# Design review: a nanobody against a Eubacteriales TIR domain-containing protein

The target was a TIR domain-containing protein from Eubacteriales: MAGDYLRRRIFISYTLRDNELTIEILSRLKGMLQLLGIETFIDIIDNRTSKEHQKRLYKWLTDADYLYLIETTKTYYSPWVKKELDFANRLNIPIIKVSLHDIKYFLAHPINMTVKVIFNNAYEYTTIIN

The starting nanobody, numbered sequentially rather than by an antibody scheme, was: DVQLVESGGGLVQPGGSLRLSCAASESISSINRLAWYRQGPGEQRELVAVIRLFGPPYYADSVKGRFTISRDNAKNMVYLLMSNLRPEDTAVYYCNRNTGAPWGQGTQVTVSS

In silico complex, binder last:
């Protein structure tokens, strides 16, 4: 990677319970965001060990710029998603909701066309600066 | 990549005030999260305060109401105004984006009578 990218760090909150979101989609998402200089945490990919699993997750979330919640049919039935959202609210970590449709649209299009629509806040310094 | 250099530490009596400064080597207008951490003698480094481009700052419970974080994007500066200082605030203070970025040398704050 060129230099030490000025990376935004986003925590991805999600559920796989509804069989809509897959590990393959999550892996592709992580890869494309990394090309944009966005570091992600996706628990099923980045936290594969059983030792101190929860501590590692919340340590990463404490340092995140944003929590991105991928909304699918059963998202709000997940107790893990609920815990992550509660924690983010306590620390004033911004919560950005994205649909699975938006994720699939992002993955299907060149990154230079779509990133500002879907991941604007993680890419957002140009739109925040007035 | 941005370098962050801390300054403004010193020796101060309990109840006193200090303002710490964090100078960035390049524009911070695109950096959403900037934070102060501290590490006391024999302790782990702990988060003190966070400031983002939008929304209220976050403060650790131990400093809430006494410390104020601010940023001046035009001057590429982050500040920590520390008031009503206590001996337990004695630490090396660090400015950083998050724990994943390289640490600077920090600035020593010593609160002693």
């Amino acid at each position: 990677m060129a230099g030490d990218y000025l990376r935004r760090r986003i925590f991805i909150s999600y559920t796989l319970r509804d069989n809509e979101l897959t590990i393959e989609i999550l892996s592709r998402l992580k890869g494309m965001l990394q090309l944009l200089g966005i570091e992600t945490f996706i628990d099923i990919i980045d936290n594969r060990t059983s030792k101190e699993h929860q501590k590692r997750l919340y340590k990463w979330l404490t340092d995140a710029d944003y929590l991105y919640l991928i909304e699918t049919t059963k998202t709000y039935y997940s107790p893990w998603v609920k815990k992550e959202l509660d924690f983010a609210n306590r620390l004033n970590i911004p919560i950005i909701k994205v649909s699975l449709h938006d994720i699939k649209y992002f993955l299907a299009h060149p990154i230079n066309m779509t990133v500002k629509v879907i991941f604007n806040n993680a890419y957002e310094y140009t739109t925040i600066i007035n | 990549d941005v370098q962050l250099v801390e300054s403004g530490g010193g020796l101060v009596q309990p109840g006193g005030s200090l303002r710490l400064s964090c100078a960035a080597s390049e524009s911070i207008s695109s950096i959403n999260r900037l934070a102060w951490y501290r590490q006391g003698p024999g302790e782990q480094r702990e988060l003190v305060a966070v400031i983002r481009l939008f929304g209220p700052p976050y403060y650790a419970d131990s400093v809430k109401g006494r410390f104020t974080i601010s940023r001046d994007n035009a001057k590429n500066m982050v500040y920590l105004l520390m008031s009503n200082l206590r001996p337990e605030d004695t630490a090396v203070y660090y400015c950083n984006r998050n724990t994943g970025a390289p640490w600077g040398q920090g600035t020593q704050v010593t609160v002693s009578s």

Nothing was measured experimentally; all structures and binding effects were computational predictions.

## CDR2 at target Leu91 and Pro94

Trial 1 put glutamine in place of Tyr58, a CDR2 residue resting against target Leu91. The change weakened predicted binding. No reliable pose emerged, so the aromatic ring's value against leucine could only be inferred.

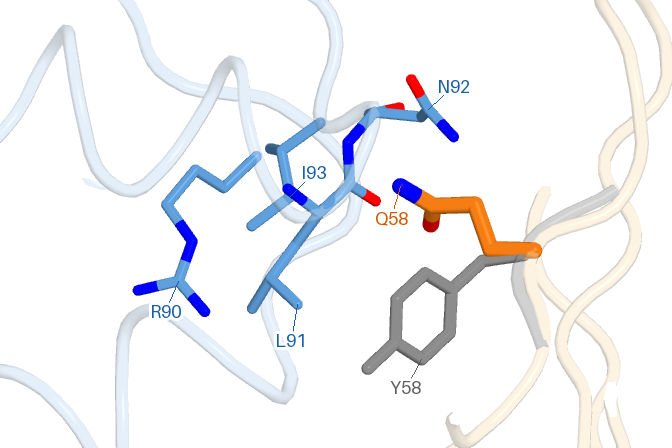
Glutamine (orange) in place of Tyr58 (gray), overlaid on the earlier pose, with target Arg90, Leu91 and Asn92 in blue. Throughout, dashed lines are the polar contacts of just the one model drawn; the text follows the consensus of the predictions, so the two can differ.

Trial 2 put glutamate in place of Arg52, which hydrogen-bonded to the backbone of target Ala64 and Asp65 and lay against Pro94. Predicted binding was worse than the working design's. The variant could not be placed confidently, perhaps because glutamate cannot donate hydrogen bonds to backbone carbonyls.

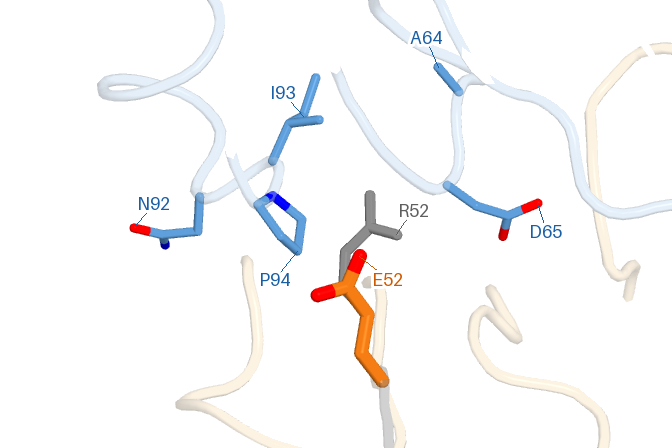
Glutamate in place of Arg52, overlaid on the earlier pose beside target Ala64, Asp65 and Pro94.

## The loops around target Thr62 to Tyr66

Trial 3 put glutamate in place of CDR1's Asn32, which touched and hydrogen-bonded to target Tyr66. With it, the binder was predicted to far outperform the working design, and the change was kept. The pose shifted, with Glu32 lying against target Asp65 and Tyr66. Longer reach may have helped, though these contacts hardly explained so large a gain.

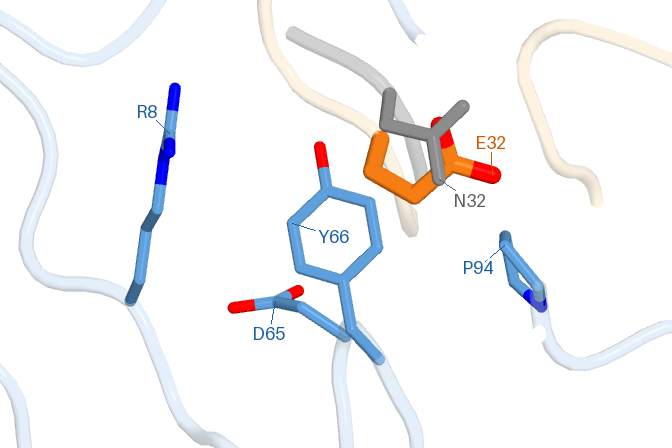
Glutamate in place of Asn32, with target Arg8, Asp65 and Tyr66.

Trial 4 combined histidine in place of Glu32, which contacted target Asp65 and Tyr66, with phenylalanine in place of Tyr58, which contacted target Leu91. Predicted affinity fell sharply. In a different pose, His32 met target Arg9, Asp63 and Asp65, hydrogen-bonding to the last, while Phe58 met target Asn92. Neither change could be blamed alone.

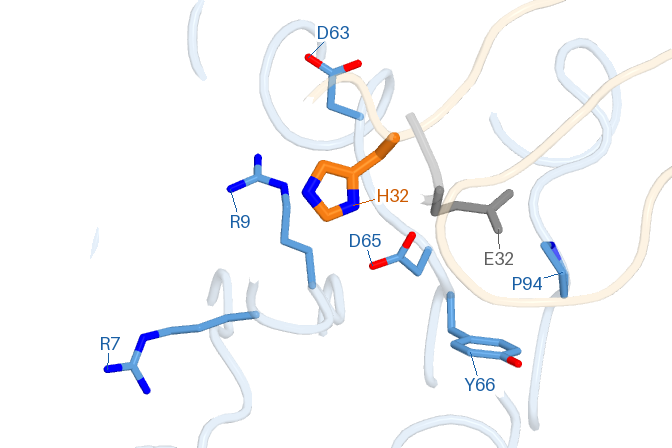
Histidine in place of Glu32, with target Arg9, Asp63, Asp65 and Tyr66.

Trial 5 put glutamate in place of CDR1's Arg33, which hydrogen-bonded to the backbone of target Thr62 and leaned on Asp63. Modelled binding was severely impaired. There was no dependable pose; an acid beside target Asp63 was plausibly repelled.

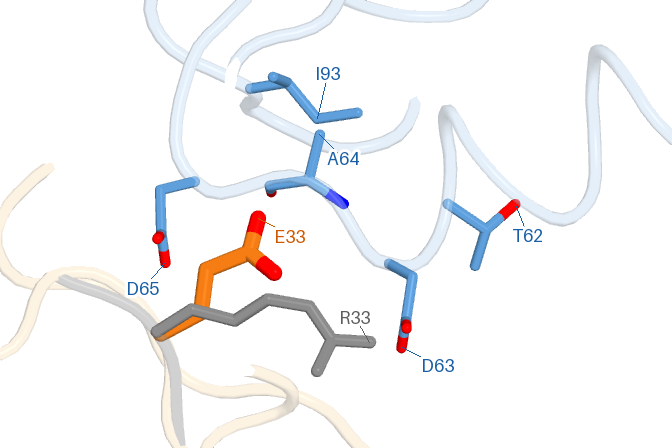
Glutamate in place of Arg33, overlaid on the earlier pose beside target Thr62 and Asp63.

Trial 6 put histidine in place of Thr99 and leucine in place of Gly100, both in CDR3. Thr99 held target Asp63 through side-chain and backbone hydrogen bonds, while Gly100 only grazed it. The pair strongly disfavored predicted binding. No trustworthy pose resulted; crowding was possible, but the changes could not be separated.

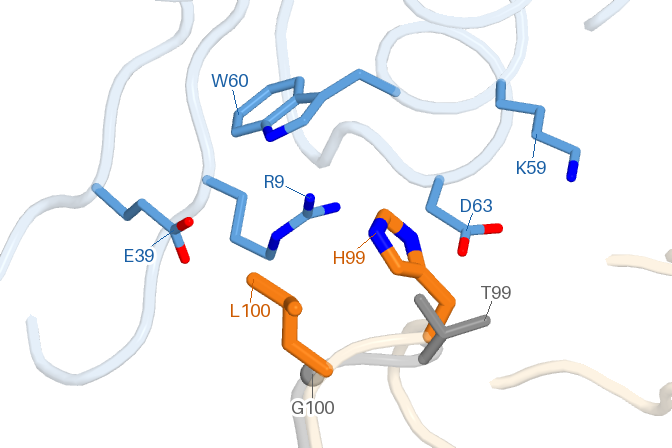
Histidine and leucine in place of Thr99 and Gly100, with target Arg9, Lys59 and Asp63.

Trial 7 put alanine in place of Arg33, the partner of target Thr62 and Asp63. This greatly weakened predicted binding and left the pose uncertain. Since alanine and glutamate both fared badly, losing arginine's reach and hydrogen bonding probably mattered even without repulsion.

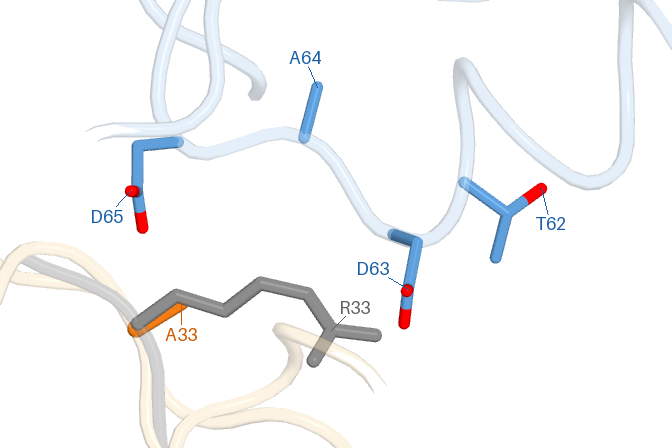
Alanine in place of Arg33, overlaid on the earlier pose beside target Thr62 and Asp63.

## The CDR2 tip

Trial 8 put proline in place of Phe54, which lay against target Ile129. Computed binding was far worse than the working design's, with no reliable pose. Proline removed the aromatic surface and may have distorted the loop.

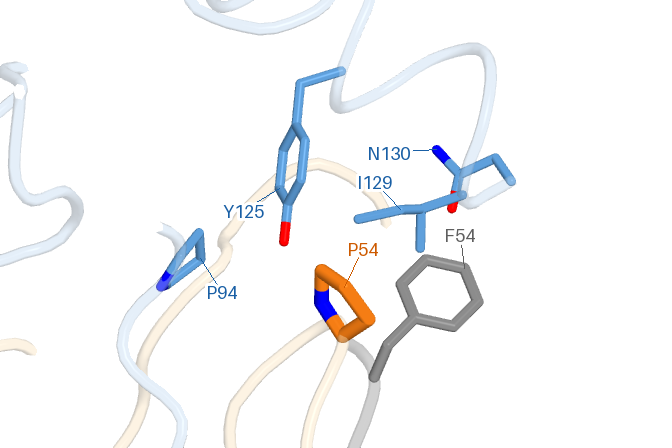
Proline in place of Phe54, overlaid on the earlier pose beside target Tyr125 and Ile129.

Trial 9 put phenylalanine in place of Gly55, which had no consistent target partner. The binder was predicted to fall far short of the working design. With the pose unresolved, contacts offered no explanation; the turn may need glycine's smallness or flexibility.

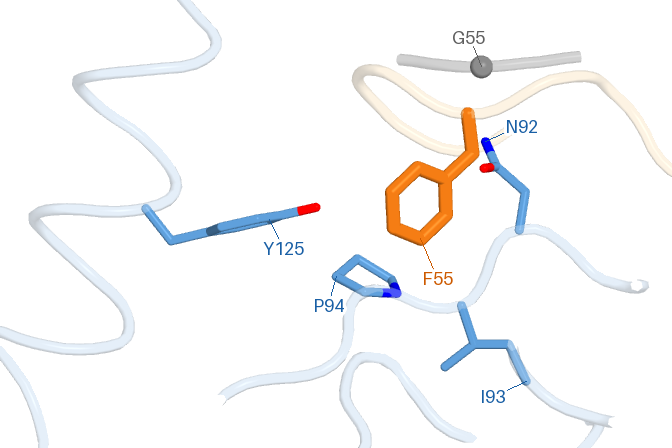
Phenylalanine in place of Gly55, overlaid on the earlier pose beside target Asn92, Pro94 and Tyr125.

## Around target Arg8, Arg9 and Lys59

Trial 10 put arginine in place of CDR1's Ser30, which brushed target Leu6, and aspartate in place of Gly100, which brushed target Asp63. Predicted affinity rose, and both changes were kept. In a shifted pose, Asp100 formed salt bridges with target Arg9 and Lys59 despite the nearby like charge of Asp63, and binder Thr99 gained a hydrogen bond to that lysine. Arg30 only skimmed target Gly3 and Leu6. The bridges offered a plausible explanation, but neither change was tested alone.

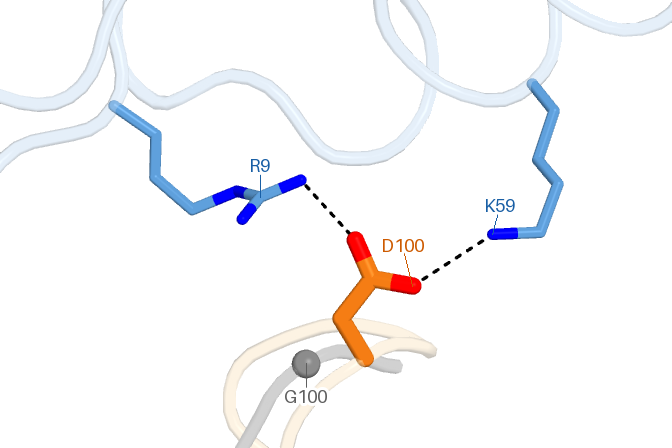
Aspartate in place of Gly100, with target Arg9 and Lys59.

Trial 11 put aspartate in place of CDR3's Asn98, which sat against target Arg9 and Asp63. Modelled binding was badly impaired, and no credible pose emerged. Another acid near target Asp63 and binder Asp100 may have concentrated too much negative charge.

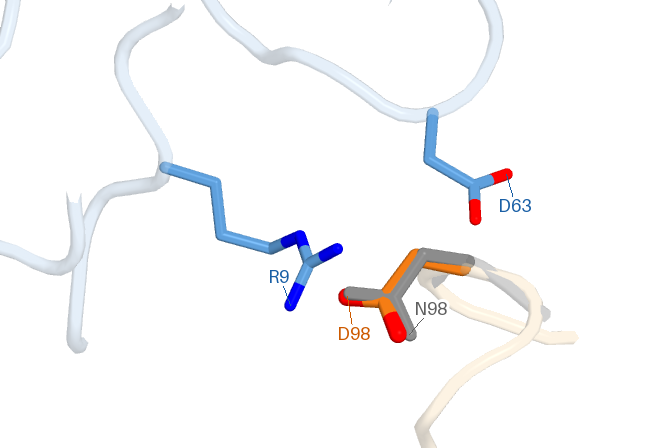
Aspartate in place of Asn98, overlaid on the earlier pose beside target Arg9 and Asp63.

Trial 12 put arginine in place of CDR2's Leu53, which by then had no stable target contact. The change favored predicted binding and joined the working design. Arg53 formed a salt bridge with target Glu124, apparently outweighing its closeness to the positive target Arg8. Binder Arg97 also gained contact with target Tyr5.

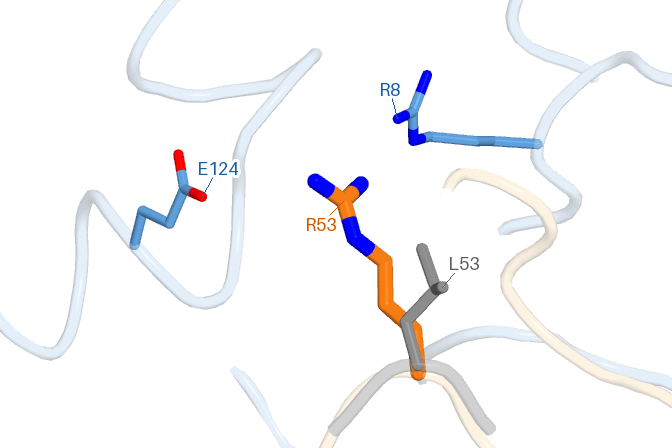
Arginine in place of Leu53, with target Arg8 and Glu124.

Trial 13 put tryptophan in place of Glu32, which now salt-bridged target Arg8, hydrogen-bonded to Tyr66 and touched Asp65. The change weakened predicted binding. Trp32 kept these neighbors without the polar bonds, and binder Arg53 lost its bridge to target Glu124, suggesting that bulk could not replace charge pairing.

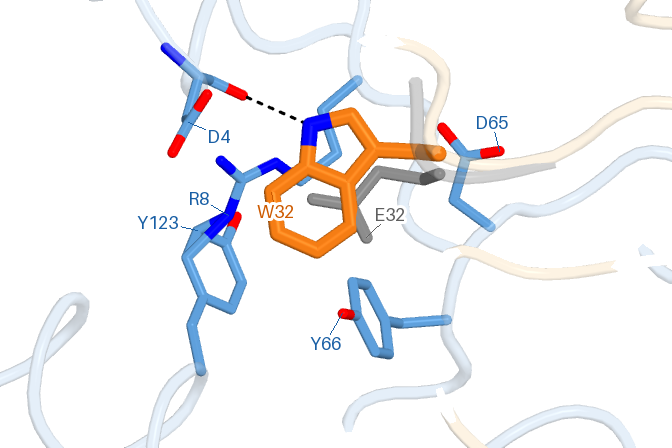
Tryptophan in place of Glu32, with target Arg8, Asp65 and Tyr66.

Trial 14 put glutamate in place of Thr99, which hydrogen-bonded to target Lys59 and Asp63. Computed binding was worse than the working design's. Glu99 retained contact and the backbone bond with target Asp63, which gained a salt bridge from binder Arg33 and a hydrogen bond from binder Tyr37. Binder Asp100 also no longer sat close to that acid. These benefits were probably outweighed by losing threonine's side-chain bonds and the bridges from binder Arg53 and Asp100 to target Glu124 and Lys59, respectively.

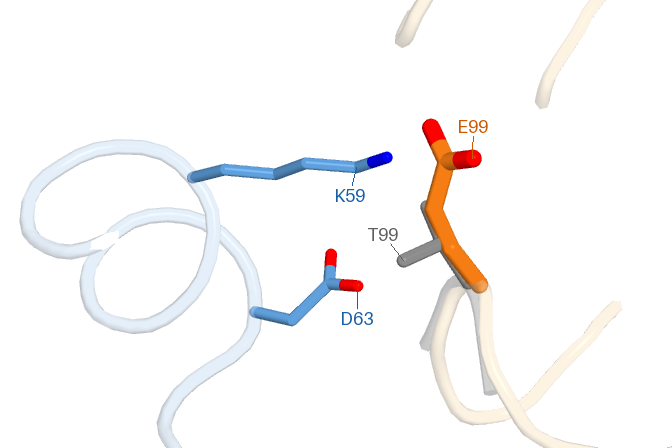
Glutamate in place of Thr99, with target Lys59 and Asp63.

## The flanks at target Leu91, Tyr123 and Tyr5

Trial 15 put serine in place of Tyr58, then lying across target Arg90 and Leu91. The binder was predicted to underperform the working design. Ser58 touched that leucine and hydrogen-bonded to its backbone, but binder Arg53 lost its salt bridge and binder Arg97 its packing against target Tyr5. As with glutamine, a smaller polar group seemed a poor substitute for tyrosine's broad surface.

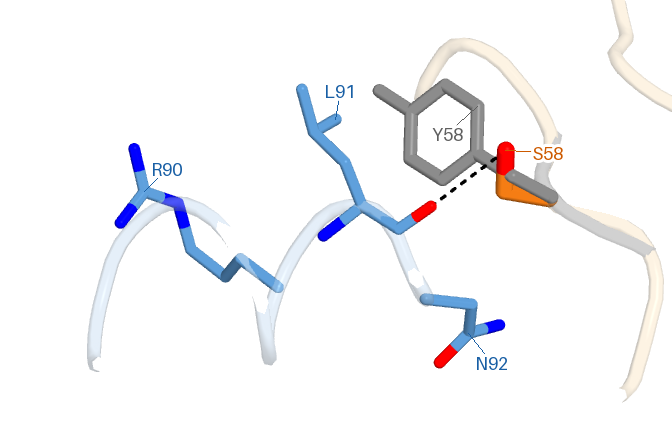
Serine in place of Tyr58, with target Arg90, Leu91 and Asn92.

Trial 16 combined tyrosine in place of Phe54, now against target Tyr123, with glycine in place of CDR3's Arg97, which touched target Tyr5 and hydrogen-bonded to its backbone. Predicted affinity dropped steeply, leaving no reliable pose. The added hydroxyl, the missing arginine or both could have been responsible.

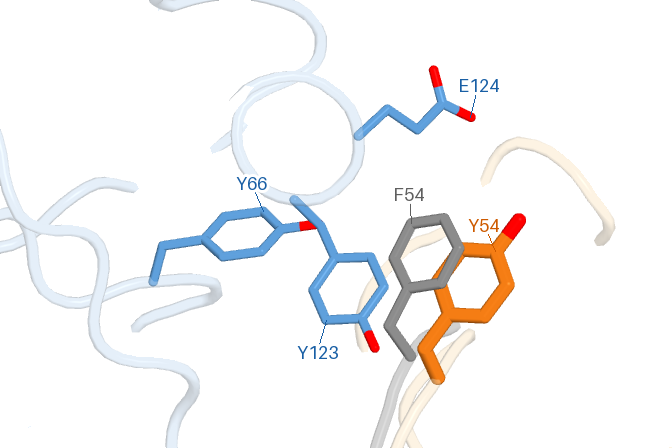
Tyrosine in place of Phe54, overlaid on the earlier pose beside target Tyr66, Tyr123 and Glu124.

Trial 17 put aspartate in place of CDR1's Glu26, which lacked a persistent target contact. Modelled binding was essentially unchanged, and the change was not kept. Asp26 touched and hydrogen-bonded to target Tyr5, without evident benefit.

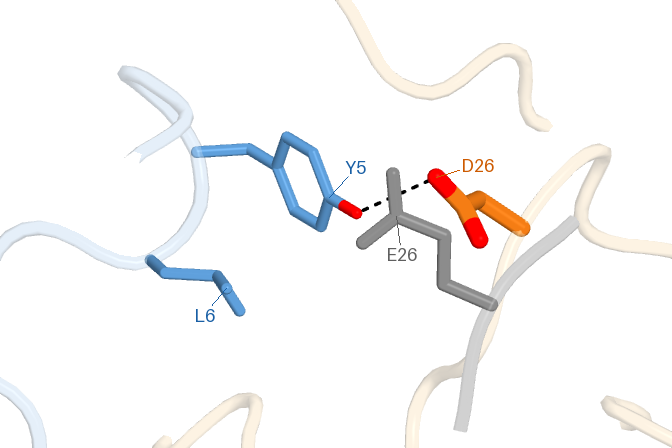
Aspartate in place of Glu26, with target Tyr5 and Leu6.

## The whole interface

The best design came from trial 12 and carried arginine in place of Ser30, glutamate in place of Asn32, arginine in place of Leu53 and aspartate in place of Gly100. Its interface was confidently modelled, and its predicted binding far exceeded the starting nanobody's.

Its sequence was: DVQLVESGGGLVQPGGSLRLSCAASESISRIERLAWYRQGPGEQRELVAVIRRFGPPYYADSVKGRFTISRDNAKNMVYLLMSNLRPEDTAVYYCNRNTDAPWGQGTQVTVSS

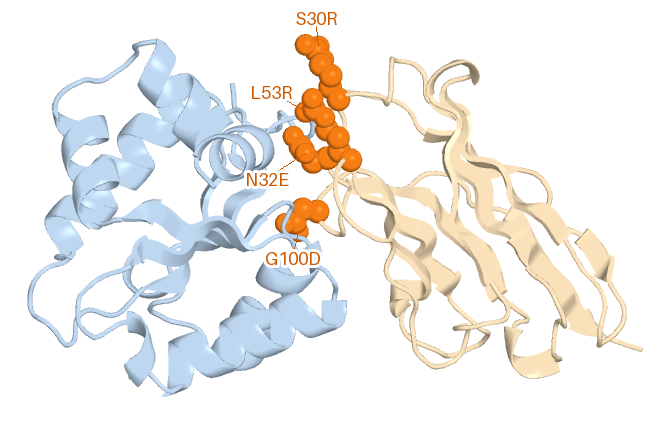
The final complex, with the target pale blue, the binder pale orange and the changed side chains as orange spheres.

The predictions favored charges matched to individual target partners: binder Glu32 at target Arg8, binder Arg53 at target Glu124, and binder Asp100, tested only alongside Arg30, at target Arg9 and Lys59. They also favored keeping binder Arg33 and Arg52 as hydrogen-bond donors to the target's backbone, and neutral, polar Asn98 and Thr99 beside target Asp63. Among the residues tried, binder Tyr58 best suited target Arg90 and Leu91, and binder Phe54 was preferred at the CDR2 tip, where it met target Tyr123.

The predictions disfavored acids at binder positions 33, 52, 98 and 99, alanine at 33, tryptophan at 32, proline at 54, phenylalanine at 55 and smaller polar residues at 58. Paired changes suggested, less firmly, keeping binder Arg97 and avoiding bulk at positions 99 and 100.